Researcher: The target is a copper-binding protein from an Alphaproteobacteria bacterium: MTLVRNLALAGLVAVGLAGPAGAAGNLTTGATTIKIDLTPDKKFSTTAIEMETGKAYNLDITQRGTTEMQFHAPDLFGNSYIFQIVIEGKEIKPTGLRFLEFDEGGTIRVHLVPIRIGAFKYWVQGQEATMTGTVTVK

The starting design is a 75-residue minibinder: MEYLIADITFKELQDFIDENNATLDDAEPEPEDYLEDDELVHAFRIDTPSGEVIIIYLYLDKDNELYLKARYYRN

What is the site like?

Modeller: It includes a target loop from Ala24 to Thr29, loop residues Thr53, Gly54, Ile115, Arg116 and Ile117, strand residues Tyr81 and Val113, and a few helical residues such as Leu7 and Ala21. Every structure and effect on binding here is a computed best guess, not a measurement. The starting design has no reliable placement on the target.

Researcher: Call the best design so far the parent. Is Phe10Met + Leu66Glu an upgrade over the starting binder?

Modeller: No, it's a predicted downgrade. The binder loses an aromatic ring in helix 1 and swaps a hydrophobic side chain for a charge in strand 5. Neither design docks convincingly, so contacts can't explain the difference.

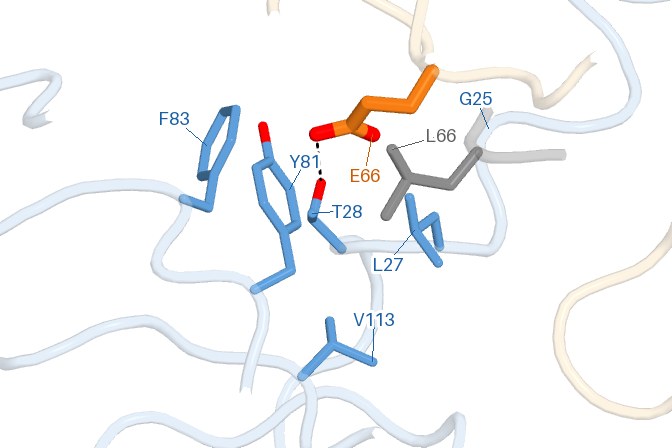
Leu66Glu near target Leu27, Tyr81 and Val113, with the old side chain gray, the new one orange and target residues blue. Here and below, any dashes link polar atoms that lie close in one sampled model; only those that persist from model to model count as bonds in the text.

Researcher: Where does Gln14Glu + Leu35Phe stand relative to the parent?

Modeller: Ahead in predicted binding, and it becomes the parent. A defined complex appears, in which binder Glu14, on helix 1, forms a salt bridge with target Arg116, rests against Ile117 and hydrogen-bonds to that residue's backbone. Binder Phe35, in a loop, makes no lasting contact. The new charge pair is the likelier cause, though the mutations come together.

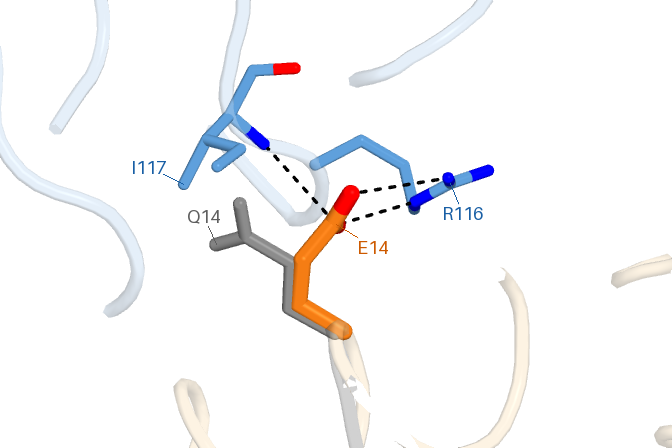
Gln14Glu beside target Arg116 and Ile117.

Researcher: Would Glu14Gln + Glu65Asp be expected to raise or lower binding?

Modeller: Lower it, most likely. In the parent, binder Glu14 pairs with target Arg116, and binder Glu65, on strand 5, with target Lys55. Glutamine removes the first charge and aspartate shortens the reach of the second. Either could explain why the placement becomes uncertain again.

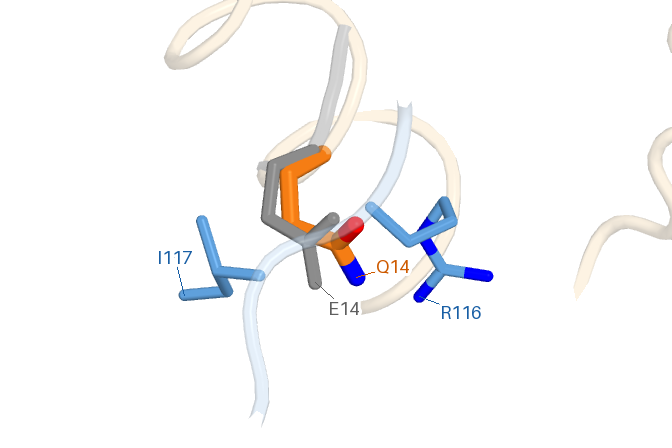
Glu14Gln beside target Arg116 and Ile117.

Researcher: Suppose Phe10Thr + Leu60Phe were present. Would this be a poorer binder?

Modeller: Yes, a far poorer one in the prediction, with no settled position. The parent's Phe10 lies against target Thr53 and Gly54, and its Leu60, on strand 4, against target Gly25, Asn26 and Leu27. Threonine may cover too little of the first patch, while phenylalanine may crowd the second.

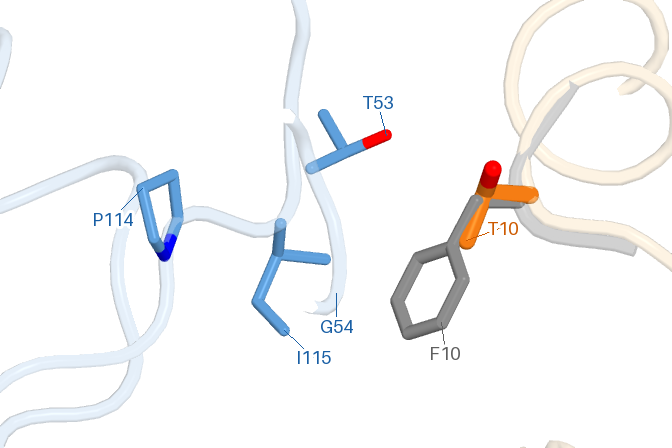
Phe10Thr near target Thr53, Gly54 and Ile115.

Researcher: With His42Val + Phe44Leu, would the binder lose grip?

Modeller: Yes, its modelled grip loosens sharply. Both positions are on strand 3, where the parent's His42 meets target Tyr81 and its Phe44 meets target Ile115. Replacing both rings with smaller, branched side chains plausibly leaves gaps, and no dependable complex emerges.

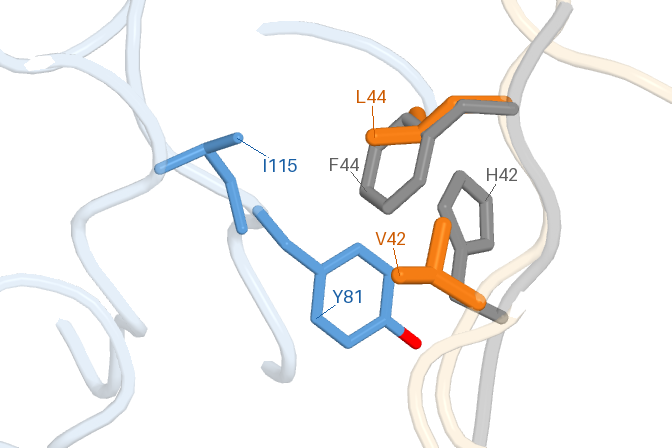
His42Val + Phe44Leu with target Tyr81 and Ile115.

Researcher: Is Phe10Leu + Phe44Leu an upgrade over the parent?

Modeller: No, it's a large predicted downgrade, and the docking is unresolved. The binder's two phenylalanines cover target Thr53, Gly54 and Ile115 in the parent. Leucine is also hydrophobic, which suggests that size or a flat ring matters at one or both positions.

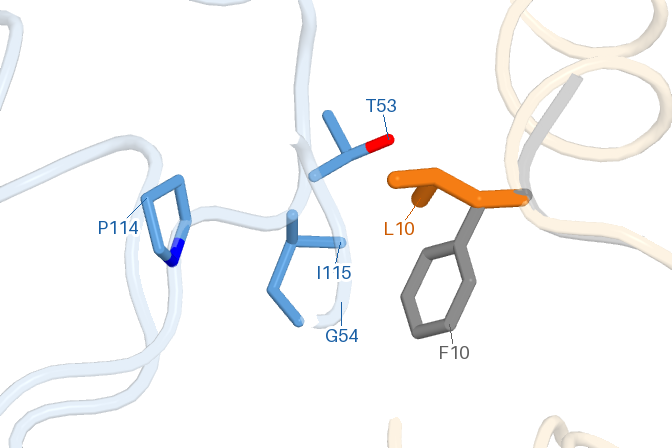
Phe10Leu near target Thr53, Gly54 and Ile115.

Researcher: Where does Glu14Asn + Leu24Phe stand against the parent?

Modeller: Far ahead in predicted binding, and both mutations are carried forward. Binder Asn14 gives up the salt bridge but hydrogen-bonds to target Arg116 and to the backbone of both Ile115 and Ile117. Its amide can donate as well as accept hydrogen bonds, which may suit this loop better than a carboxylate.

On binder strand 2, Leu24 only grazes target Ile115 and Arg116, whereas the larger Phe24 sits against them. Binder Leu58 also gains contact with target Tyr81. The credit can't be divided between the mutations.

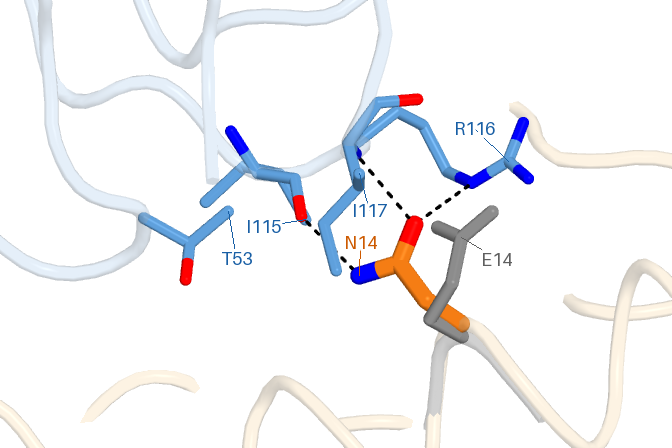
Glu14Asn beside target Ile115, Arg116 and Ile117.

Researcher: Would Val41Asp + Phe44Met raise or lower binding?

Modeller: Lower it, the prediction says. On strand 3, binder Asp41 keeps valine's packing and backbone hydrogen bond with target Tyr81 and adds another hydrogen bond to it. Binder Met44 still reaches target Ile115. The binder shifts, trading contacts along the target's Ala24 to Leu27 stretch. The contacts don't clearly explain the loss; partly burying a charge or losing a rigid ring might.

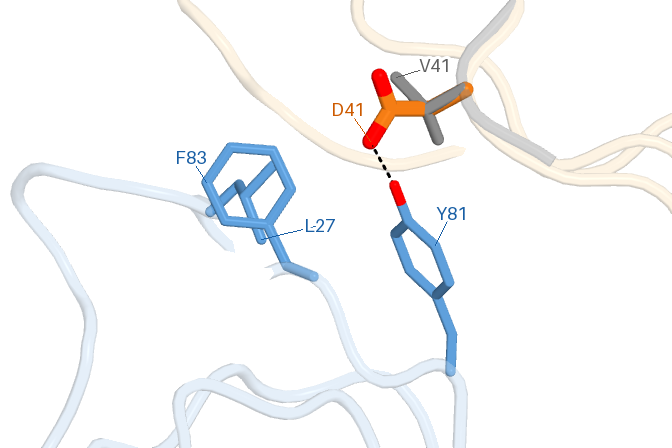
Val41Asp near target Leu27, Tyr81 and Phe83.

Researcher: Suppose the design had Ile17Val + Leu58Ser. Would it bind more poorly?

Modeller: Yes, far more poorly, as modelled. Binder Ile17, on helix 1, leans on target Arg116, which the shorter valine hardly reaches. On strand 4, binder Ser58 loses leucine's contact with target Tyr81. The binder adopts a different pose, perhaps because two nonpolar supports shrink at once.

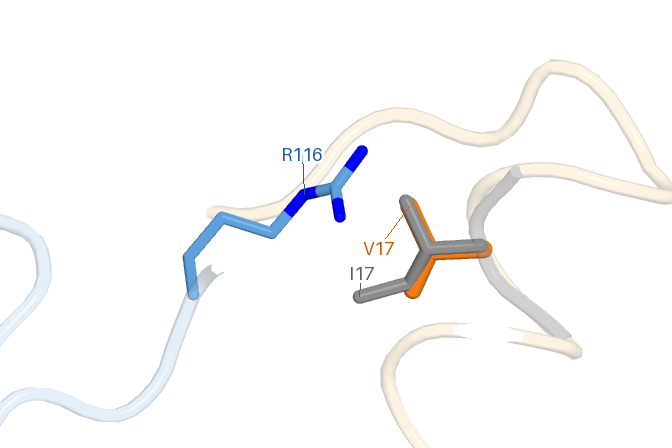
Ile17Val beside target Arg116.

Researcher: Would an Asn14Ile + Glu39Tyr design lose grip on the target?

Modeller: Yes, its predicted grip loosens greatly, leaving no clear placement. Isoleucine's side chain can't reproduce binder Asn14's hydrogen bonds to the target's Ile115 to Ile117 loop. Binder Glu39, on strand 3, only brushes target Ala24 and Gly25, so position 14 is the stronger suspect, though a bulky tyrosine could also interfere.

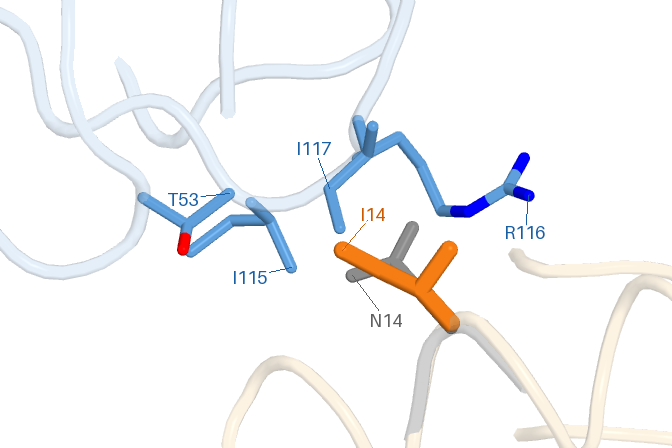
Asn14Ile beside target Ile115, Arg116 and Ile117.

Researcher: Is Asn14Tyr + Lys62Ser an upgrade?

Modeller: No, it's a steep computed downgrade, without a trustworthy pose. Tyrosine can hydrogen-bond, but its hydroxyl probably sits too far out to replace the binder's compact Asn14. Binder Lys62, in a loop, merely skims target Ala21 to Gly25, so it has less to lose.

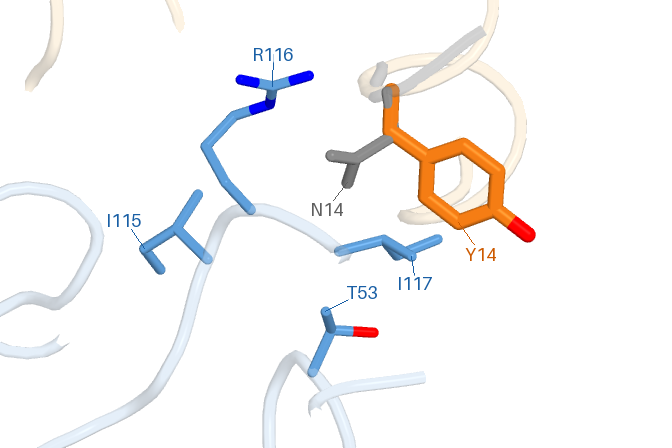
Asn14Tyr beside target Ile115, Arg116 and Ile117.

Researcher: Where does Phe10Trp + Asp18Glu + His42Gln + Asn64Gly stand?

Modeller: Far behind the parent in predicted binding, and in a different pose. Binder Trp10 keeps target Thr53 and Gly54 and adds Ile115. However, binder Glu18, on helix 1, touches target Ile117 in place of aspartate's salt bridge to Arg116, and binder Gln42 loses target Tyr81. On strand 5, binder Gly64 trades asparagine's contacts with target Gly25 and Asn26 for a backbone hydrogen bond to Leu27. The losses apparently outweigh the gains.

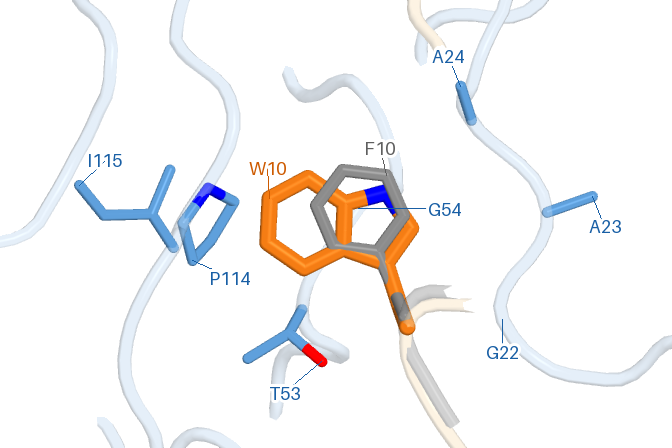
Phe10Trp near target Ala24, Thr53, Gly54 and Ile115.

Researcher: Would Phe10Ser + Asn14Glu + Val41Tyr + Asp61Ser be expected to raise or lower binding?

Modeller: Lower it greatly, most likely, and no firm pose is predicted. The binder loses the ring over target Thr53 and Gly54 and the amide facing the target's Ile115 loop. The parent's Val41 and Asp61, the latter on strand 4, make backbone hydrogen bonds to target Tyr81 and Gly25, which new side chains could disturb indirectly. An earlier parent docks with Glu14, so that mutation alone is an unlikely explanation.

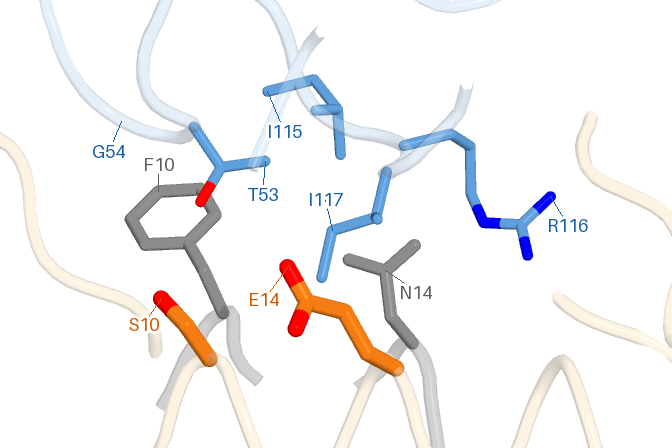
Phe10Ser + Asn14Glu with target Thr53, Gly54 and Ile115 to Ile117.

Researcher: Suppose Phe44Trp + Ile46Val + Tyr57Leu + Asn64Asp were present. Would this be a poorer binder?

Modeller: No, a better one by prediction, and it becomes the parent. Binder Trp44 spans target Tyr81 and Ile115, where phenylalanine reaches only Ile115. Binder Asp64 moves on from asparagine's contacts at target Gly25 and Asn26 to lie along Asn26 to Thr28. It hydrogen-bonds to the target backbone from Leu27 to Thr29 and to both threonine side chains; backbone NH groups and hydroxyls are natural partners for a carboxylate.

The pose shifts, costing binder Val41 its backbone bond to target Tyr81 and binder Leu60 its contact with target Gly25. Binder positions 46 and 57, on strands 3 and 4, make no consistent contact before or after, so Trp44 and Asp64 are the likelier contributors, though neither is isolated.

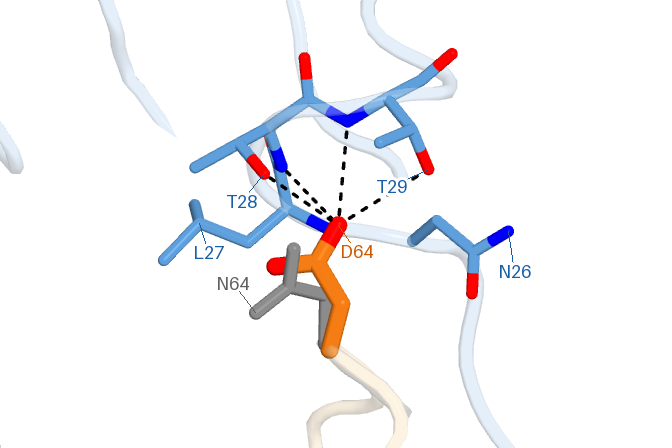
Asn64Asp beside target Asn26, Leu27, Thr28 and Thr29.

Researcher: With Glu12Gln + Glu19Asn, would the binder lose grip?

Modeller: No, its predicted grip stays about the same, and the parent is kept. Neither glutamate, both on helix 1, engages the target steadily. Binder Gln12 gains packing and a hydrogen bond with target Val15, while binder Asn19 stays free. As the pose shifts, binder Phe16 meets target Ala8 and binder Tyr72 moves from target Leu7 to Leu9. These contacts bring no evident net benefit.

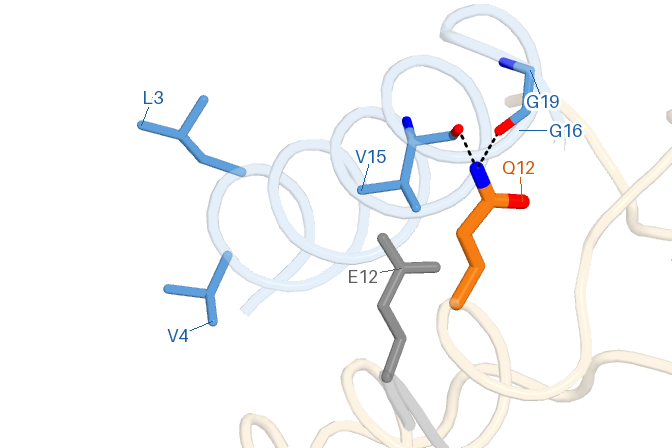
Glu12Gln near target Val15 and Gly16.

Researcher: Is Asn14Glu + Leu66Ile an upgrade over the parent?

Modeller: No, it's a predicted downgrade. Binder Glu14 regains the salt bridge to target Arg116 but lacks the hydrogen bond to Ile115, and binder Asp18 loses its own bridge, so the two acids may compete for one arginine. Binder Ile66 keeps leucine's contacts with target Leu27 and Val113 and adds a backbone bond to Gly25. In the shifted pose, though, binder Trp44 leaves target Tyr81 and binder Asp64 loses a hydrogen bond to target Leu27.

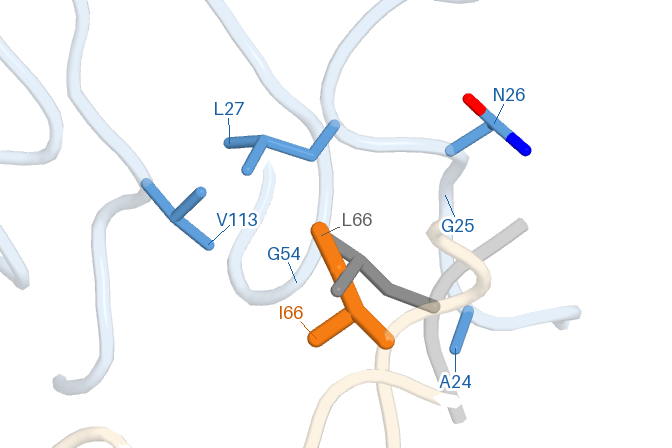
Leu66Ile near target Gly25, Leu27 and Val113.

Researcher: Would Phe10Arg + Phe16Tyr + Leu66Thr + Tyr73Gly raise or lower binding?

Modeller: It's expected to lower it greatly, with no reliable docking. The parent's Phe10 covers target Thr53, Gly54 and Ile115, and its Leu66 covers target Leu27 and Val113. Charged arginine and small, polar threonine probably suit these largely nonpolar contacts poorly. Binder Phe16 and Tyr73 have no stable target contact, though glycine could weaken strand 5.

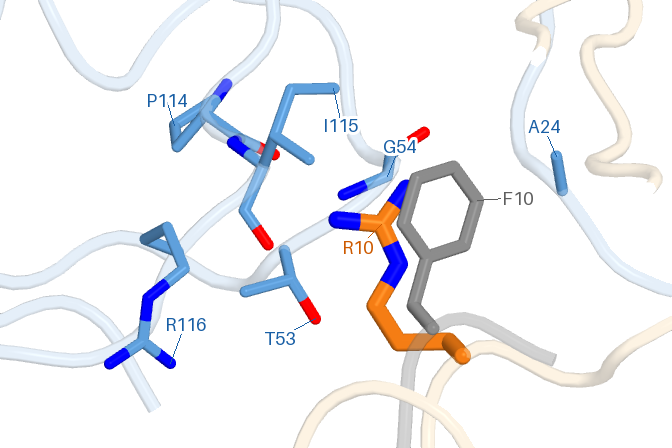
Phe10Arg near target Thr53, Gly54, Ile115 and Arg116.

Researcher: Suppose the design had Asp15His + Tyr72Val. Would it be a poorer binder?

Modeller: No, about as good in the prediction, so the parent stays. Binder position 15, on helix 1, has no regular target partner either way. On strand 5, binder Val72 loses tyrosine's contact with target Leu7. The binder shifts, bringing its Phe16 against target Leu12 while its Asp64 loses some bonds to the target backbone. The contact with target Leu7 seems dispensable or replaceable.

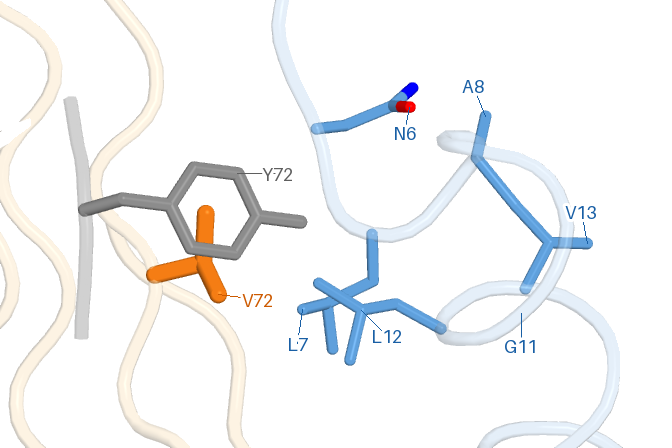
Tyr72Val near target Leu7, Ala8 and Leu12.

Researcher: Which design is best overall?

Modeller: The one carrying Gln14Asn + Leu24Phe + Leu35Phe + Phe44Trp + Ile46Val + Tyr57Leu + Asn64Asp. It has a confidently modelled interface and is predicted to bind far better than the start.

Its sequence is: MEYLIADITFKELNDFIDENNATFDDAEPEPEDYFEDDELVHAWRVDTPSGEVIIILLYLDKDDELYLKARYYRN

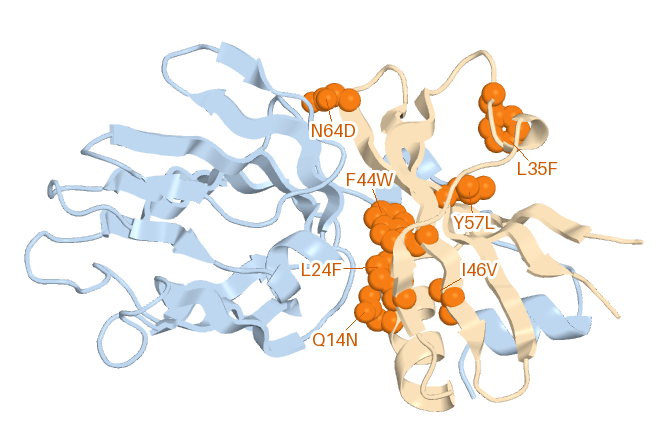
The whole final complex, with the target pale blue, the binder pale orange and side chains that differ from the start as orange spheres.

Researcher: What does this target want from a binder?

Modeller: The predictions favor short polar side chains against two target loops: binder Asn14 at Ile115 to Ile117, and binder Asp64 at Asn26 to Thr29. Binder Asp18 supplies the charge partner for target Arg116.

They also favor substantial hydrophobic cover. Binder Phe10 lies over target Thr53 and Gly54, binder Phe24 over target Ile115 and Arg116, and binder Trp44 across target Tyr81 and Ile115. The binder's Ile17 supports target Arg116, its Val41, His42 and Leu58 surround target Tyr81, and its Leu60 and Leu66 meet target Leu27.

Since mutations always come in groups, preferences at single positions are inferences. Still, the predictions argue against replacing binder Phe10 or His42, dropping the ring at 44, putting hydrophobic or bulky residues at 14, or placing polar ones at 58 and 66. They show little reward for extra contacts around target Leu7 to Val15, and favor a new hydrogen bond or salt bridge only when the surrounding packing largely holds.